# Mutations at a modelled nanobody interface with a luciferase family protein

The target was a luciferase family protein from Actinomycetes.

Target sequence: MSDDHGDVLWEAFVIALLAVGPVAERRSRYGDKPALFTASREIAHMEAPGVIDLRITRAGWRQVQEHFSGDPAVRRDPSRRDWIELHVSSSADLDRLGGLLAAALAANS

Starting nanobody, numbered sequentially along the chain: QVQLQESGGGLVQAGGSLRLSCAASGSTFNIRVMGWYRQAPGKQRELVAHSVSDGTTRYADSVKGRFTISRDNAKNTVYLQMNSLKPEDTAVYYCNAYRPASPIRLESYWGQGTQVTVSS

A model of the two together, with the target as the first chain:
């Protein structure tokens, strides 16, 4: 995958999250990479092209896990507690993940 | 279903201005993000500007200070005022709308596009 493809996927992610609620794009607290913030904290950043860490929190995940735990774009390591890793290959993946994005925003508001 | 209808494109000399409009019709409740993309021949479609229903806006760096997006939420219509146009702004401009269609899904909608041609 080229870096241009990864930038397009990040842009699509930003717009998808804005369709759910307010976020601002800034550089990540964790490195030189794009990130999204609520008023209170960083809730997402791009680790690699099409690979996005999203802060869902344990409570937020519990609310949505029944629907999203089997989704091929969603990777969760229970030891990481508050973060999930999204493996996005298209905007269609983001459309399907709308409820997960909403839960993340709600959990970090 | 949501239908998007663009208007306002055309031919203009460099330095000139155009105003694009895009009206959403159909099942338009809860459209949260509306915006404009453009695609020049041989290039990928790129974001120009978007407007969130809460009033926040974002612009591509290449159009900042020259283009202004505005939105009438009651009419589900978004506008793009394009000033100080340059030949590199020549493209088909597409309207886009995006909403939470259900508690679990988002939906996006696209217009057919309107041509903007800026002559040098």
């Amino acid at each position: 995958m080229s870096d241009d493809h990864g930038d397009v996927l990040w842009e699509a992610f930003v717009i998808a999250l804005l369709a759910v609620g307010p976020v601002a794009e800034r550089r990540s607290r964790y490195g030189d990479k794009p990130a999204l913030f609520t008023a209170s904290r960083e809730i997402a950043h791009m680790e690699a092209p099409g690979v996005i860490d999203l802060r869902i929190t344990r409570a937020g995940w519990r609310q949505v896990q029944e629907h999203f735990s089997g989704d091929p774009a969603v990777r969760r390591d229970p030891s990481r507690r508050d973060w999930i890793e999204l493996h996005v290959s298209s905007s269609a993946d983001l459309d399907r993940l709308g409820g997960l994005l909403a839960a993340a925003l709600a959990a970090n508001s | 279903q949501v239908q998007l209808q663009e208007s306002g494109g055309g031919l203009v000399q460099a330095g000139g201005s155009l105003r694009l409009s895009c009206a959403a019709s159909g099942s338009t409740f809860n459209i949260r993000v509306m915006g404009w993309y453009r695609q020049a021949p041989g290039k990928q479609r790129e974001l120009v500007a978007h407007s969130v229903s809460d009033g926040t806006t974002r612009y591509a760096d290449s159009v900042k200070g020259r283009f202004t997006i505005s939105r009438d939420n009651a009419k589900n219509t978004v506008y793009l005022q394009m000033n100080s146009l340059k030949p590199e702004d020549t493209a088909v401009y597409y309207c886009n709308a995006y909403r939470p269609a259900s508690p679990i899904r988002l939906e996006s909608y696209w217009g057919q596009g309107t041509q903007v041609t800026v002559s040098s």

All structures and binding outcomes were computational predictions, and none was measured.

## 1. Y98E and I104S

As a variant of the starting nanobody, the initial reference, Y98E/I104S in CDR3 was predicted to be a much weaker binder. Y98 had packed against target I15, A16, A19 and D95 and hydrogen-bonded to D95. I104 had touched target H67, with backbone hydrogen bonds to target G98 and G99. The mutant could not be placed reliably. Lost hydrophobic surface and a new carboxylate near target D95 were both plausible causes.

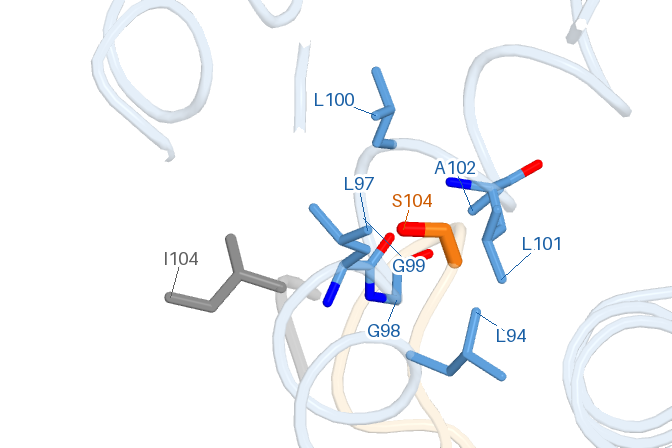
Y98E/I104S laid onto the reference pose near target G98, G99 and A102, with old side chains gray, new ones orange and target residues blue. These views use one predicted model apiece and draw its polar contacts as dashes; the description keeps to bonds found in a majority of the models.

## 2. L106F

For L106F in CDR3, predicted binding moved downward. L106 had rested on target A16, D95 and G98. Phenylalanine kept the backbone hydrogen bond to target D95 but traded packing on that residue for target V20. Elsewhere, binder R58 gained a salt bridge to target E11, while binder L47, V52 and Y98 lost packing on target I15, L18 and D95, respectively. The larger ring may have shifted the whole nanobody.

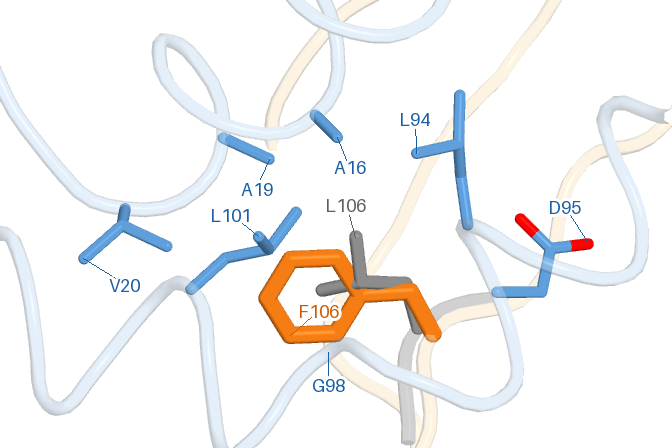
L106F with target A16, V20, D95 and G98.

## 3. Y98M and L106I

Y98M and L106I were examined together, and modelled binding was greatly diminished. Methionine kept target I15 and A19 but lost A16 and D95, having no hydroxyl for the hydrogen bond. Isoleucine reached target V20, as did binder R32, but gave up both packing and backbone bonding with target D95. Neither mutation could be blamed alone.

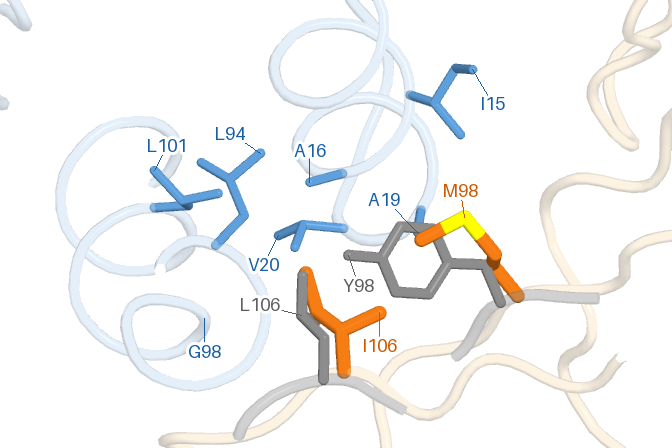
Y98M/L106I with target I15, A16, A19 and V20.

## 4. Y98W and P100F

Predicted binding after Y98W and P100F was far worse than that of the reference. P100, in CDR3, had only grazed target A19, and no dependable pose emerged with the two larger side chains. Tryptophan may have fitted poorly where tyrosine lay against target I15, A16 and A19, but the paired change left this unresolved.

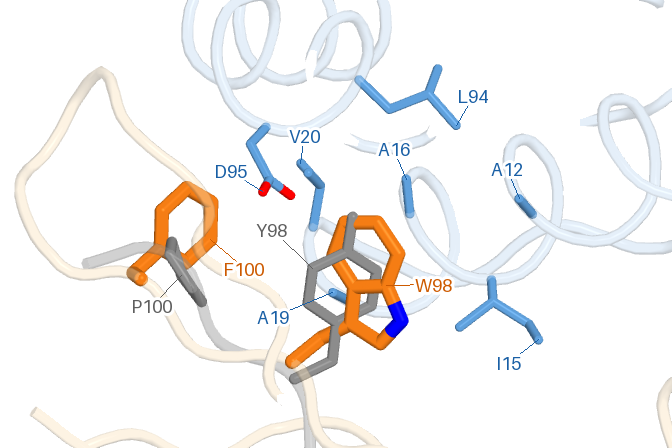
Y98W/P100F with target I15, A19, V20 and D95.

## 5. R32N and Y98N

R32N with Y98N, compared with the reference, was predicted to reduce affinity sharply. R32, in CDR1, had packed on target A19 and hydrogen-bonded to the backbone of target V20. The mutant's placement was uncertain. Asparagine is short and polar, so it probably reproduced neither the reach of arginine nor the nonpolar face of tyrosine.

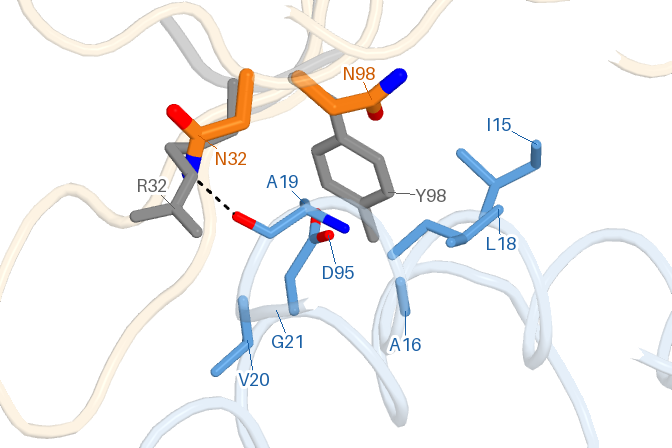
R32N/Y98N with target I15, A19, V20 and D95.

## 6. L106V

The L106V mutant was predicted to be a much weaker binder than the reference, and it had no reliable bound arrangement. Valine is a carbon smaller than leucine and may have been too short to fill the space between target A16, D95 and G98. Together with L106F, this suggested a narrow size preference.

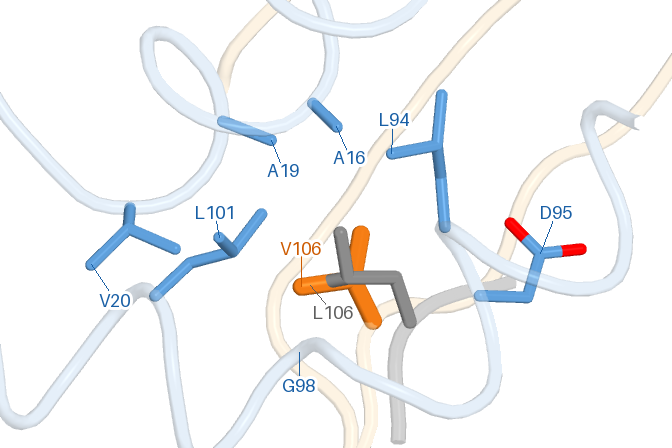
L106V with target A16, D95 and G98.

## 7. I104P and L106F

With I104P and L106F, computed binding fell steeply, and the complex could not be modelled with confidence. Proline lacks an amide hydrogen and restricts the backbone, which could have disrupted the bonds from binder position 104 to target G98 and G99. L106F had been unfavorable alone, so the loss could not be assigned wholly to proline.

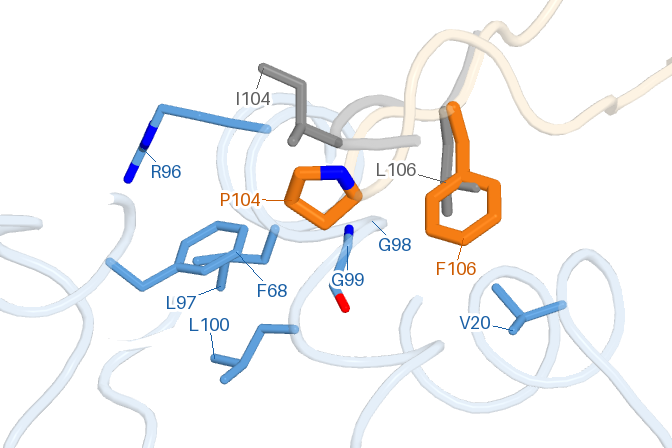
I104P/L106F laid onto the reference pose near target F68, G98 and G99.

## 8. I104L

I104L was examined alone and enhanced predicted binding, so this mutant became the reference. Leucine preserved the packing on target H67 and the backbone bonds to target G98 and G99, and it added packing on target F68. Moving the branch farther from the backbone probably brought nonpolar surface closer to these aromatic rings.

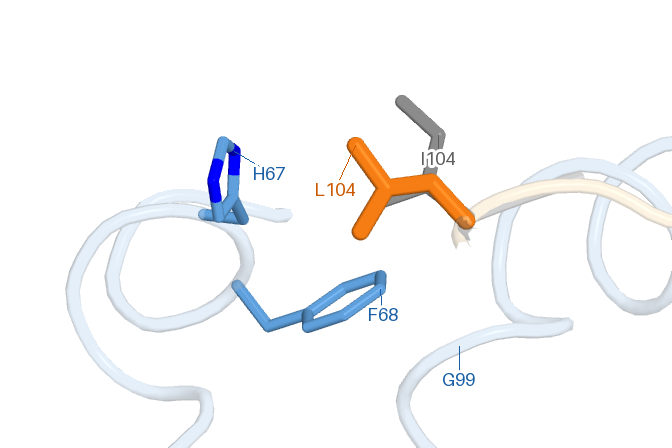
I104L with target H67, F68 and G99.

## 9. P103G and L106I

Modelled binding after P103G and L106I was much worse than that of the I104L reference. In CDR3, P103 had brushed target G99, whereas glycine made no stable contact. I106 exchanged packing on target D95 for V20 but kept its backbone bond. Binder R32 gained target G21 and a hydrogen bond to the target L18 backbone, and binder L104 gained packing on target G99. However, binder Y98 lost target A16, A19 and its hydrogen bond to D95, which may have outweighed those gains.

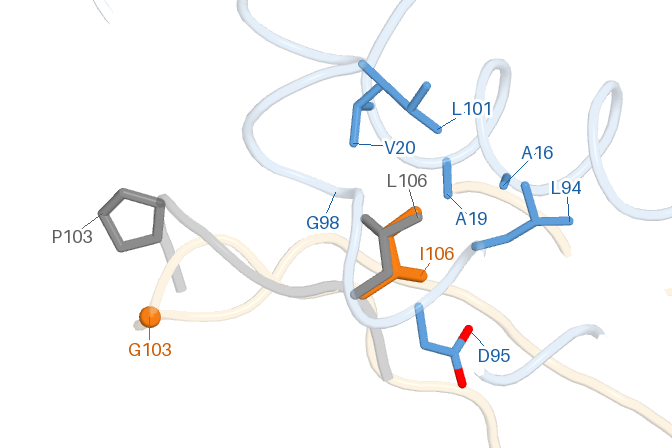
P103G/L106I with target A16, V20, D95 and G98.

## 10. P100F and L106I

P100F with L106I was predicted to enhance affinity, and both mutations joined I104L in the reference. Where proline had scarcely reached target A19, F100 packed on target V20, G98 and A102. I106 kept the contacts of leucine and added target A19 and V20. Binder R32 again engaged target L18 and G21, while binder Y98 lost target A16 and D95, including the hydrogen bond.

Both new side chains bridged the target helices bearing V20 and G98, where small residues presumably left room for hydrophobic bulk. The hydrogen bond from binder Y98 appeared dispensable in this setting.

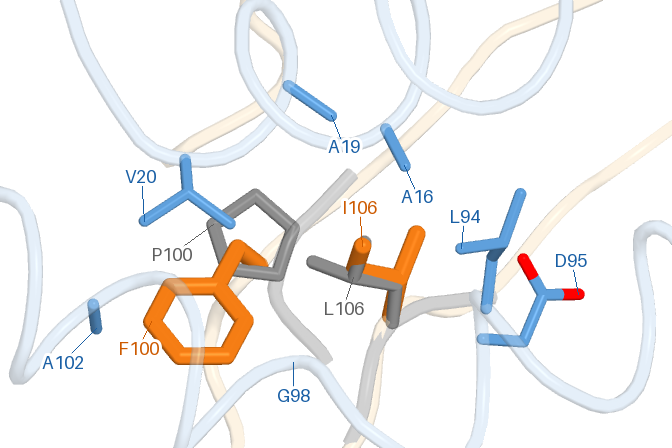
P100F/L106I with target A19, V20, G98 and A102.

## 11. P103G

As a variant of the new reference, P103G was predicted to be a stronger binder and was carried forward. Like proline, glycine made only marginal contact with target G99, and binder L104 lost target F68, so the contacts did not explain the gain. Added flexibility may have helped an already anchored loop to settle. This mutant differed from mutant 9 only by P100F, which pointed to F100 as that anchor.

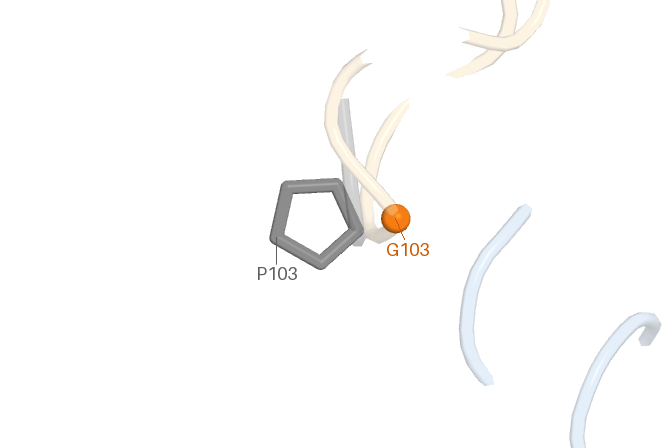
P103G, with no target residue close enough to be drawn.

## 12. F100M

F100M sent predicted binding sharply downward. Methionine retained target V20 and G98 but not A102. Binder Y98 also lost target A19, and binder S108 lost its hydrogen bond to target D95. Hydrophobicity alone seemed insufficient here, as the broad, rigid ring probably covered this surface and steadied CDR3 better than a flexible chain.

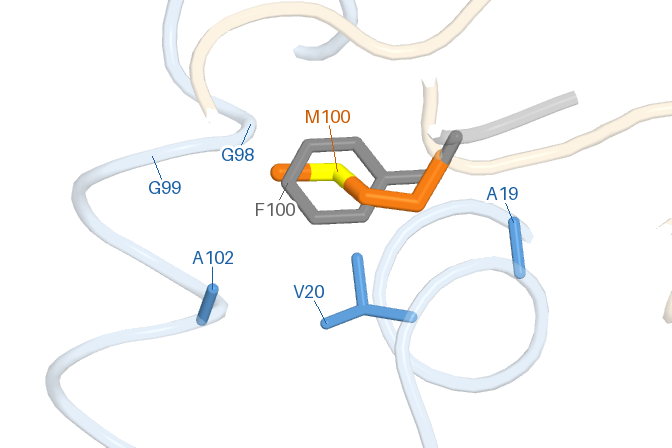
F100M with target V20, G98 and A102.

## 13. F100P and L104I

The reversions F100P and L104I were examined together and greatly diminished modelled binding, leaving no trustworthy pose. They removed the ring that had covered target V20, G98 and A102 and altered the side chain against target H67. The result agreed with the earlier preferences for F100 and L104, without separating their contributions.

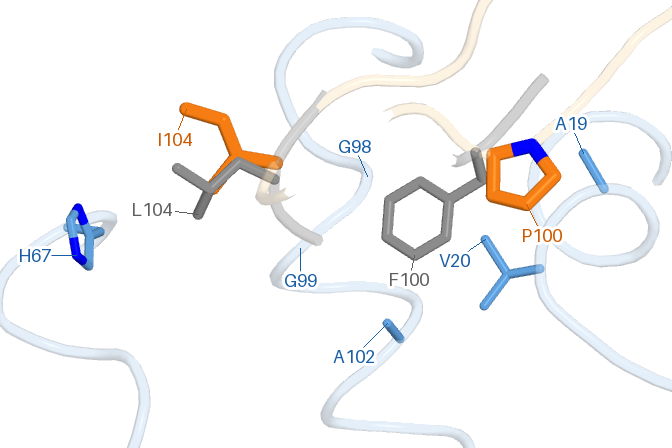
F100P/L104I with target V20, H67, G98 and A102.

## 14. R105K

Predicted binding after R105K in CDR3 was on par with that of the reference, which was retained. Arginine had packed against target R96, whereas lysine only skimmed target D95 and R96. The similar outcome suggested that this packing contributed little.

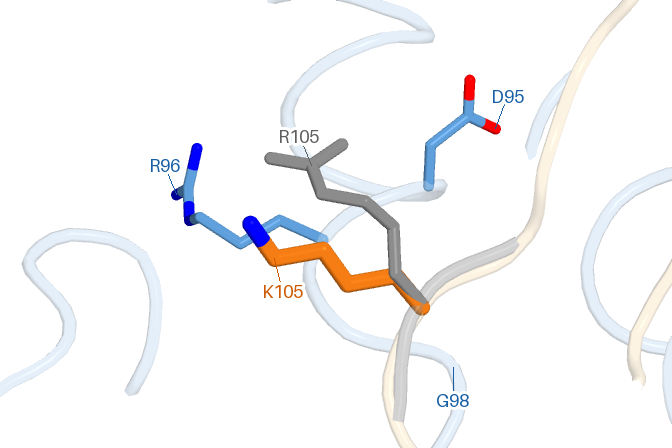
R105K with target D95, R96 and G98.

## 15. R105L

R105L, compared with the reference, was predicted to preserve affinity and was not adopted. Leucine packed on target R96 as arginine had, presumably against its aliphatic portion. Removing the positive charge brought no clear benefit or penalty.

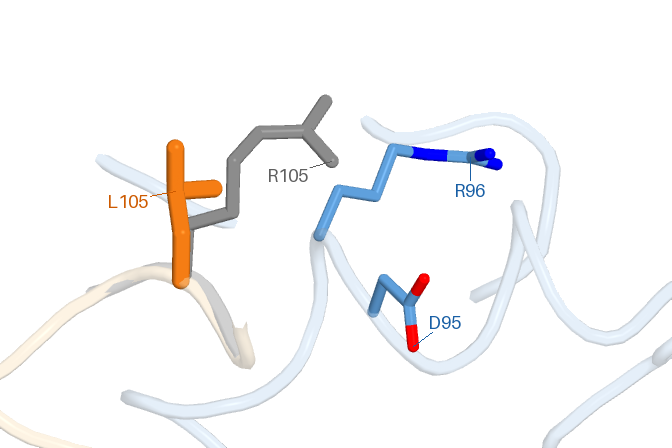
R105L with target D95 and R96.

## 16. V33E and V52Y

The V33E/V52Y mutant was predicted to be a far weaker binder. V33 in CDR1 had packed on target L18 and A19, and V52 in CDR2 on target L18. No convincing complex was obtained. Glutamate may have buried a charge against this nonpolar helix, and tyrosine may have crowded it, but neither was tested separately.

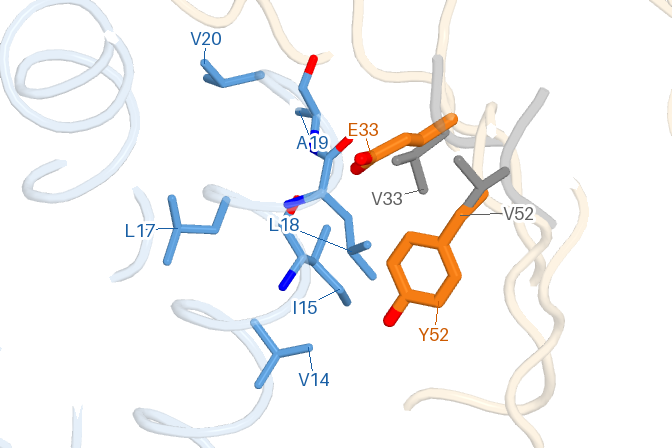
V33E/V52Y laid onto the reference pose near target I15, L18 and A19.

## 17. S108E

For S108E in CDR3, computed binding dropped steeply, and the binding mode could not be established. Serine had hydrogen-bonded to target D95. Glutamate replaced a small hydrogen-bond donor with a longer, negatively charged side chain that probably repelled the aspartate.

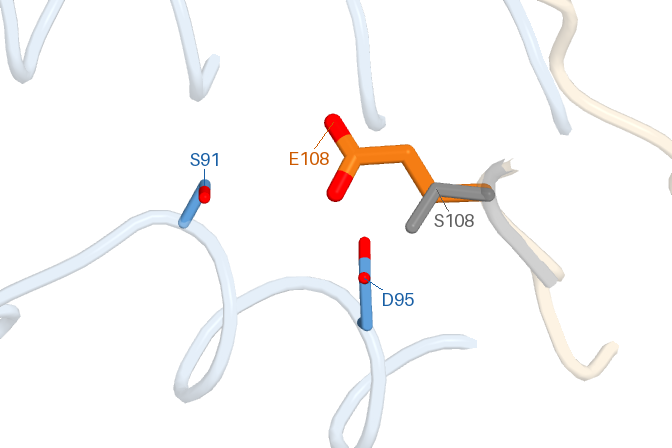
S108E laid onto the reference pose near target S91 and D95.

## Final design and target preferences

The best design was mutant 11, carrying P100F, P103G, I104L and L106I. Its interface was modelled with confidence, and its predicted binding was far better than that of the starting nanobody.

Final sequence: QVQLQESGGGLVQAGGSLRLSCAASGSTFNIRVMGWYRQAPGKQRELVAHSVSDGTTRYADSVKGRFTISRDNAKNTVYLQMNSLKPEDTAVYYCNAYRFASGLRIESYWGQGTQVTVSS

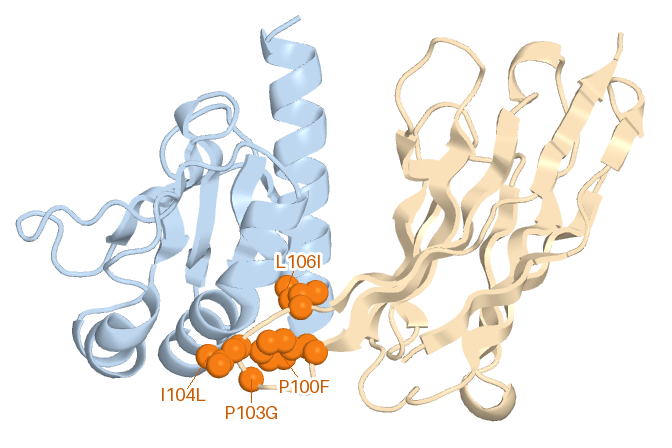
The final complex, with the target pale blue, the binder pale orange and side chains that differ from the start as orange spheres.

The predictions favored hydrophobic coverage of the target helices spanning I15 to V20 and D95 to A102. In the binder, this meant an aromatic ring at 100 over target V20, G98 and A102, and a mid-sized aliphatic residue at 106, where isoleucine succeeded only alongside F100. Leucine was preferred at 104, against target H67. Backbone hydrogen bonds from binder 104 to target G98 and G99, and from binder 106 to target D95, accompanied this packing. Glycine at 103 was favored with F100 present, while 105 accepted arginine, lysine or leucine.

Binder Y98, V33 and V52 covered target I15, L18 and A19, and binder R32 bonded to the target L18 backbone. Every replacement of these residues fared poorly, although none was made alone. Binder L47, H50 and R58, the last forming a salt bridge with target E25, completed the interface but were never varied.

The predictions favored keeping a small hydrogen-bond donor at binder 108 and avoiding negative charge near target D95. They also argued against valine or phenylalanine at 106, methionine or proline at 100 and, less certainly, proline at 104 or charged and short polar side chains against the target's nonpolar helix face.